Mutations in a minibinder against a thioesterase domain

The site on this thioesterase domain-containing protein mixes aromatic and aliphatic side chains with polar backbone groups, spread over helices, strands and loops. A binder has to cover the nonpolar surface while replacing the hydrogen bonds that any buried polar groups would otherwise make with water. All structures and binding outcomes described here are computed predictions, not measurements.

Target sequence: MLAGNGFSHTLGIVYDEVSPDKVVAHLDVRPELCQPMGIVHGGIYTSLVEDVASLAAWWWLGGRGLAVGSSNSTDFLRPVTEGRLTATATPLHRGRTQQIWVVDIVREDGKQAAQGKLRVTNLPIDTPSDE

Starting 90-residue minibinder: MKISEVLKRKDLELISLVEEEAEGKKYYVVLVKDKKGFYRLFVFSEKDKPLKILRSLNSGSYTIAVFRDKGEIYQVLAQPDGKVVPLRKV

A model of the two together, with the target as the first chain:
């Protein structure tokens, strides 16, 4: 059981830039993120896509609703054994009921390690009254 | 409850206190960690008035708070390393 810090913190995801149209984060590779053959586990890329795109969706939506991820499709393109992964989310679609964010994950040498797409559903929320 | 009262709570560890500005108004953004290790955000006006948090999200890598002040809605993000992303009016 994680002692109060949650999954993203346990993975070591650190956010570098947050804006309505772009979110950037990084993750430093370490042995516990790797599968038995010594390369970063595919699930780490999927987790980066989910976390970074979810923040981007929440930040853009701005409290007008509840952003909930509904589909994550991530392609694993190049093996990674060490170093820093940089994930960048940019919008593909942002509408009233849905958002789609693309996340590109690159190695320190600039080559793409993975690319993912997160579809997000914008759920309505009750707006608290000040009255 | 004033900022000082939050800082005196034995069940909370102060992580950061940052002054932020939006539309000429100043806010104090306070990130704390509870005894179970969960992060919480408090937001205060420049006159040390606590603002009601309408919604929050804690991912473990960041905490977002959405609050209302004088009819406007704002959001702010704080990270465990003490960084705070500038306030955004929505």
């Amino acid at each position: 059981m994680l002692a109060g810090n949650g999954f993203s913190h346990t993975l070591g995801i650190v956010y570098d830039e947050v804006s309505p149209d772009k979110v950037v984060a990084h993750l430093d590779v370490r042995p516990e993120l790797c599968q038995p053959m010594g390369i970063v586990h595919g699930g780490i890329y999927t987790s980066l896509v989910e976390d970074v795109a979810s923040l981007a969706a929440w930040w853009w939506l701005g409290g007008r609703g509840l952003a909930v991820g509904s589909s994550n499709s991530t392609d694993f393109l190049r093996p990674v054994t060490e170093g820093r992964l940089t994930a960048t989310a940019t919008p593909l679609h942002r509408g009233r009921t849905q958002q789609i964010w693309v996340v590109d994950i690159v190695r320190e040498d600039g080559k793409q390690a993975a690319q993912g797409k997160l579809r997000v559903t914008n759920l309505p929320i009750d707006t608290p009254s000040d009255e | 409850m004033k900022i000082s009262e939050v800082l005196k709570r034995k069940d909370l560890e102060l992580i950061s206190l940052v002054e932020e500005e939006a539309e000429g108004k100043k806010y104090y953004v306070v990130l704390v960690k509870d005894k179970k290790g969960f992060y919480r955000l408090f937001v205060f006006s420049e006159k040390d008035k606590p603002l009601k948090i309408l919604r929050s999200l804690n991912s473990g890598s960041y905490t977002i708070a959405v609050f209302r002040d004088k009819g406007e809605i704002y959001q702010v993000l704080a990270q465990p390393d003490g960084k705070v992303v500038p306030l955004r009016k929505v």

Each mutant is made from the incumbent, the best design so far, and compared with it. Mutations are always in the binder, and target residues are identified as such.

With F38→L in strand 3 and R68→K in strand 5, the modelled interface is essentially unchanged. F38 grazes target G4, whereas L38 rests against target N5. K68 gives up arginine's hydrogen bond to the target P128 backbone and its contact with target D130, which suggests that these are dispensable. The starting design remains the incumbent.

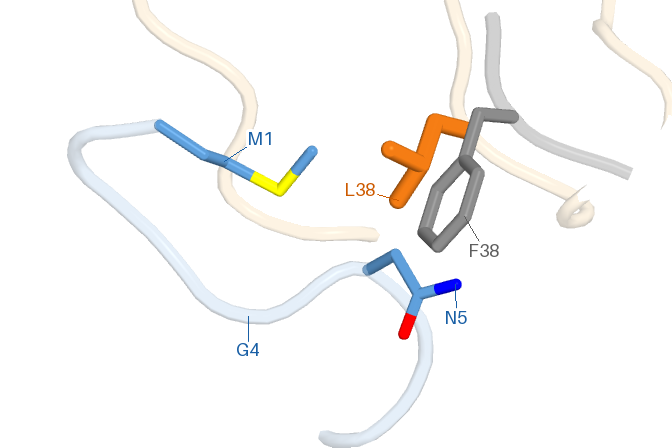
F38→L near target M1, G4 and N5, with the old side chain gray, the new one orange and target residues blue. Each close-up shows one of several predicted models, with close polar atoms joined by dashes; a bond that most other predictions lack is treated as absent in the text.

R55→M in strand 4 leaves the modelled interface about level. Methionine keeps the contact with target I125 and adds target W58 and G63. The wider contact brings no evident benefit here, and the mutation is not kept.

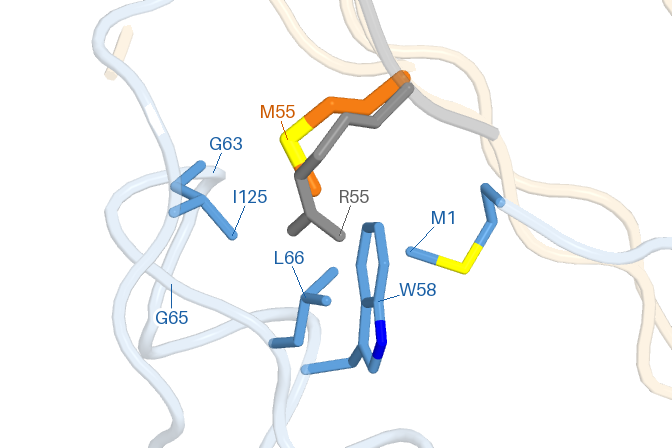
R55→M beside target W58, G63, L66 and I125.

When R68→K is paired with R88→Y in strand 7, the modelled interface improves. K68 again has no stable partner. Y88 lies against target P20 and W59 as arginine does, losing a hydrogen bond to the W59 backbone but removing a positive charge near target R64. Binder P86 also gains contact with target V18 and W59. Charge relief or repacking may contribute, though neither mutation is isolated. Both pass into the new incumbent.

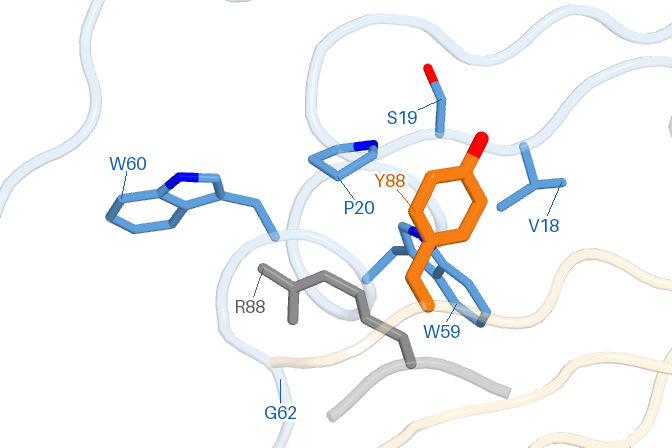
R88→Y beside target V18, P20 and W59.

Combining N58→L in strand 4 with Y88→W makes the modelled interface deteriorate sharply. In the incumbent, N58 only skims target L2, A3 and G4, while Y88 meets target P20 and W59. The mutant cannot be placed reliably on the target, so contacts cannot show which mutation is responsible.

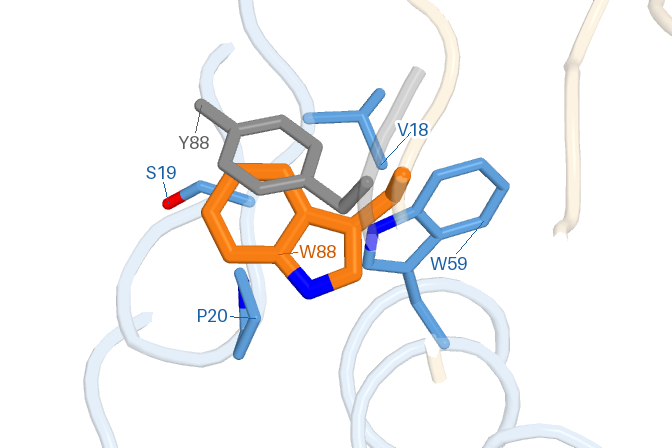
Y88→W with target V18, S19, P20 and W59.

With V90→I at the binder's C-terminus, the modelled interface deteriorates. Both side chains touch target G62, but in the mutant binder P86 leaves target V18 and W59, and binder V85 takes up the V18 contact. The extra carbon may shift how strand 7 sits.

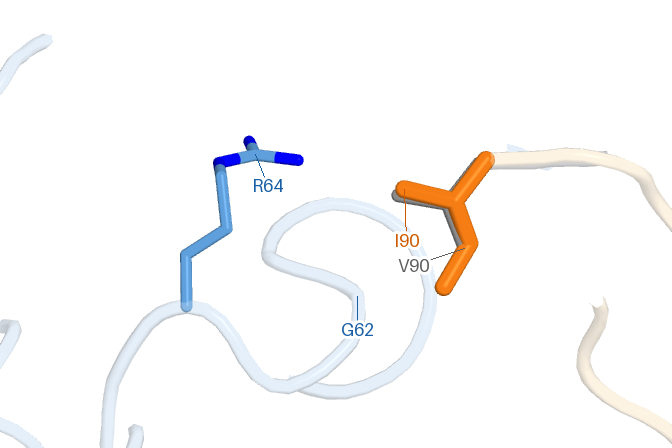
V90→I near target G62 and R64.

For L77→I in strand 6 together with V84→S in a loop, the modelled interface deteriorates greatly. I77 retains leucine's hydrophobic partners, target V18, L55 and W59, while S84 loses valine's contact with target D16. Branching close to the backbone may fit poorly at position 77, although the loss at 84 could also matter.

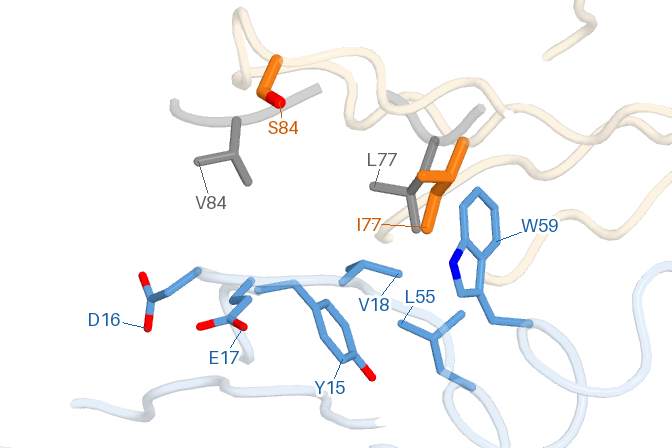
L77→I and V84→S with target D16, V18, L55 and W59.

R55→M returns alongside P86→A in strand 7, and the modelled interface improves. Methionine trades a hydrogen bond to the target G63 backbone for packing across target W58, G63 and I125, a suitable setting for a flexible nonpolar chain. A86 keeps proline's contacts with target V18 and W59. Elsewhere, binder S61 gains a hydrogen bond to target D51, and binder P80 reaches target H9. Because R55→M alone is neutral in the starting design, the gain may come from freeing the strand of proline or from the combination. This mutant becomes the incumbent.

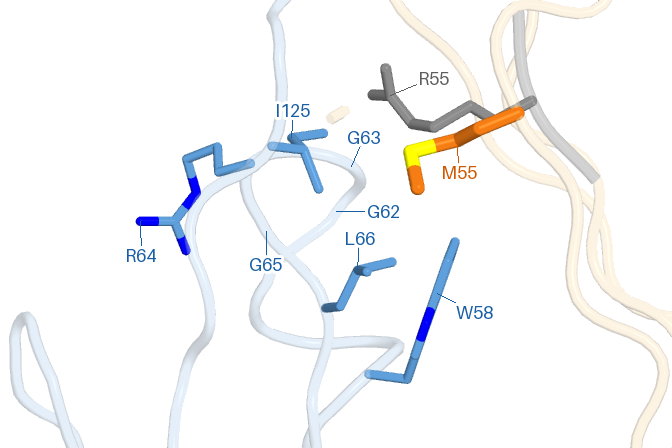
R55→M among target W58, G63, L66 and I125.

The loop mutations G60→M and Y62→A cause the modelled interface to deteriorate. M60 adds packing against target S8 and D51 and a backbone hydrogen bond with target H9. A62 still touches target Y15 but loses both tyrosine's packing against target L55 and its hydrogen bond to that residue's backbone. Those losses plausibly outweigh the additions.

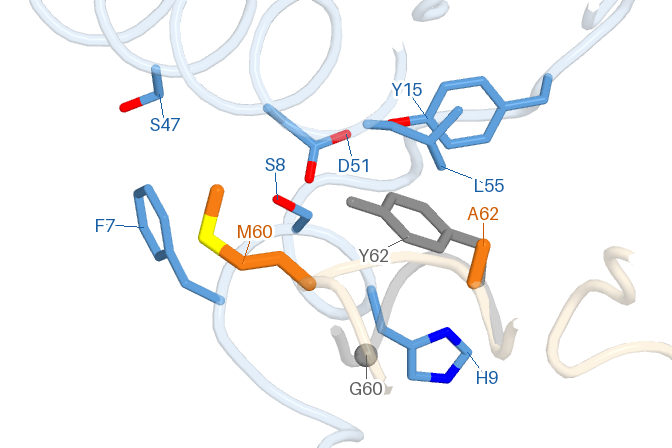
G60→M and Y62→A with target S8, H9, Y15, D51 and L55.

With N58→D and, in strand 6, Q75→K, the modelled interface deteriorates severely, and no dependable binding arrangement emerges. N58 is peripheral in the incumbent, whereas Q75 lies against target W59 and hydrogen-bonds to its backbone. Replacing this neutral amide with a charge may be costly, but the aspartate cannot be excluded as a cause.

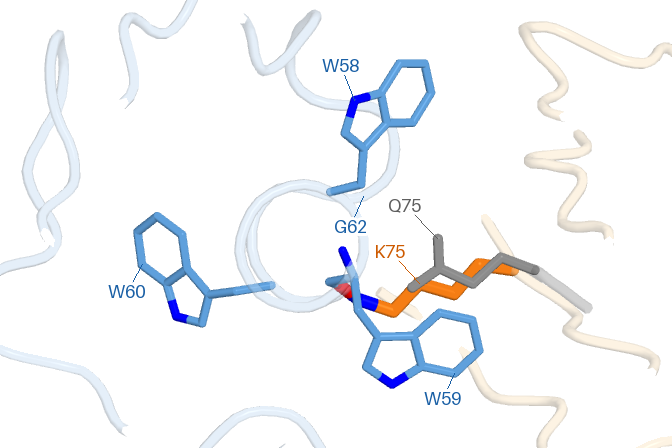
Q75→K near target W58, W59 and G62.

I73→V and L77→V shorten two strand 6 side chains, and the modelled interface deteriorates markedly. In the incumbent, I73 only brushes target G62, while L77 sits against target V18, L55 and W59. The mutant's placement is uncertain, but both mutants that replace L77 fare badly, which suggests that leucine's shape matters.

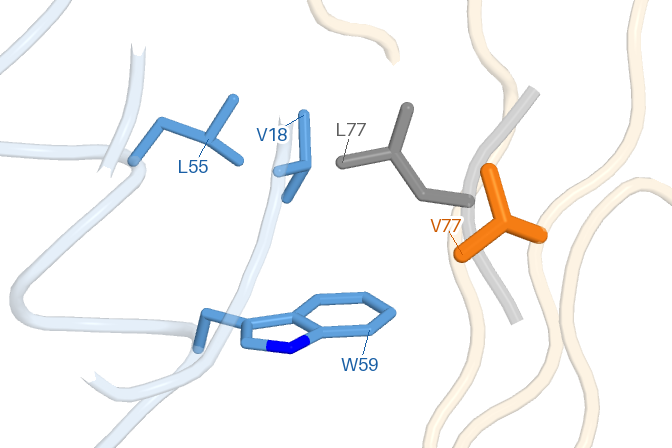
L77→V facing target V18, L55 and W59.

In the mutant carrying A86→Y and Y88→P, the modelled interface deteriorates steeply. Y86 reaches the same target residues as alanine, V18 and W59. P88 keeps target W59 but loses target S19 and P20, and the bond between binder S61 and target D51 disappears. Crowding at 86 and distortion of the strand by proline are both plausible.

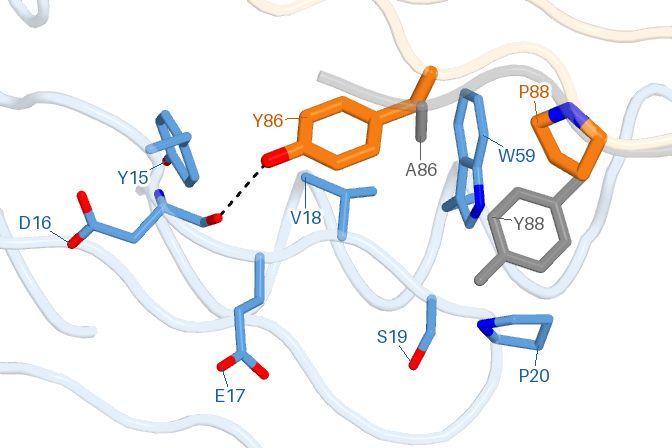
A86→Y and Y88→P with target V18, S19, P20 and W59.

Y88→R restores the starting residue, and the modelled interface improves. Arginine contacts target P20 and W59 but not tyrosine's other partner, target S19, and binder L54 loses target P128. These contacts do not explain the gain, although the earlier close approach to target R64 is not seen. Tyrosine's apparent benefit may therefore have depended on its background or belonged to R68→K. The new incumbent carries M55, K68 and A86, with R88 restored.

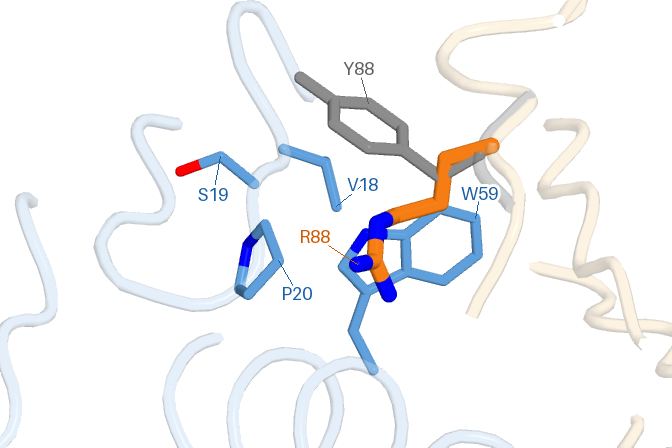
Y88→R beside target S19, P20 and W59.

On introducing M55→W and Y62→Q, the modelled interface deteriorates strongly. W55 keeps target W58, G63 and I125 but loses target L66. Q62 still touches target Y15 and L55 without hydrogen-bonding to the L55 backbone, and binder I64 parts from target W59. Either the bulkier group at 55 or the missing phenol at 62 could disturb the fit.

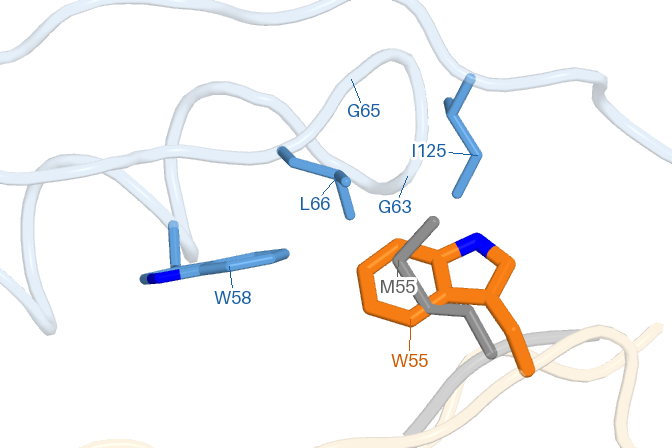
M55→W among target W58, G63, L66 and I125.

S61→Q and Y62→E alter adjacent loop positions, and the modelled interface deteriorates by a wide margin. Q61 touches target G6 in place of serine's contact with target S8 and hydrogen bond to target D51. E62 retains only target Y15. Glutamine may be too long for serine's place, and a carboxylate is probably a poor neighbour for target L55.

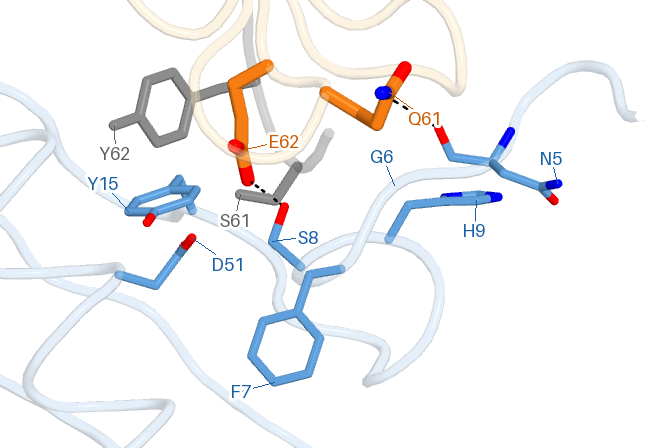
S61→Q and Y62→E with target G6, S8, Y15 and D51.

With A86→F alone, the modelled interface deteriorates drastically. Alanine fits against target V18 and W59, whereas the mutant has no trustworthy bound position. Together with the mutant containing Y86, this suggests too little room for an aromatic ring.

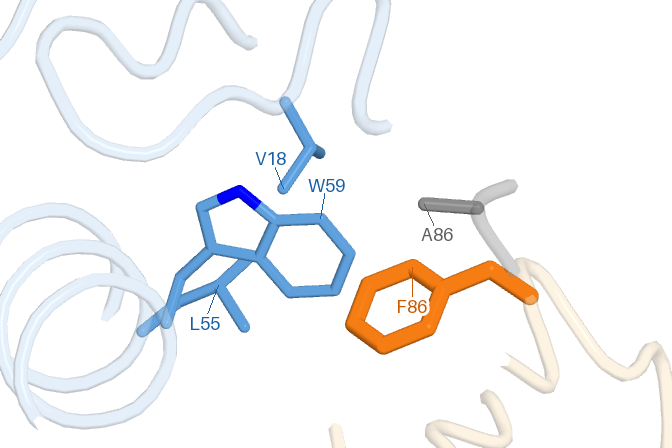
A86→F near target V18, L55 and W59.

After F38→R, the modelled interface holds steady. Phenylalanine touches target M1, while arginine finds no lasting partner, so this contact appears to matter little. The incumbent stays.

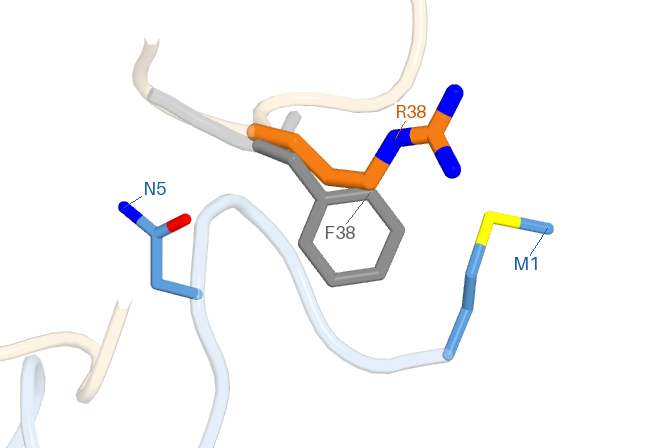
F38→R near target M1 and N5.

The best design overall is the incumbent produced by Y88→R. It differs from the start by R55→M, R68→K and P86→A, and its modelled interface is greatly improved and confidently predicted.

Final sequence: MKISEVLKRKDLELISLVEEEAEGKKYYVVLVKDKKGFYRLFVFSEKDKPLKILMSLNSGSYTIAVFKDKGEIYQVLAQPDGKVVALRKV

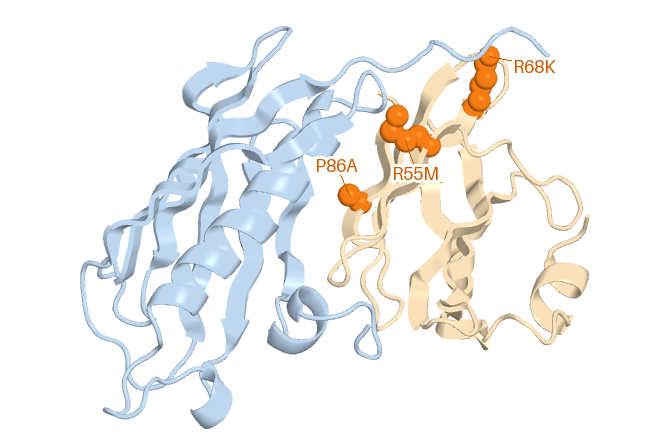
The whole final complex, with the target pale blue, the binder pale orange and side chains that differ from the start as orange spheres.

The predictions favor a binder that covers target V18, L55 and W59 with closely fitting nonpolar side chains: leucine at 77 and a small alanine at 86, supported by binder I64 and V85. Binder M55 and L57 extend this surface over target W58, and arginine is preferred to tyrosine at 88 in the final background. The favored polar partners are neutral, with binder S61 hydrogen-bonding to target D51, and binder Y62, Q75 and Q79 to the target backbone. Positions 38 and 68 appear tolerant.

The predictions disfavor an aromatic ring at 86 and isoleucine in place of valine at 90. With less certainty, because the evidence comes from paired mutations, they also argue against isoleucine or valine at 77, loss of tyrosine at 62, a longer side chain at 61, lysine at 75, tryptophan at 55, and tryptophan or proline at 88.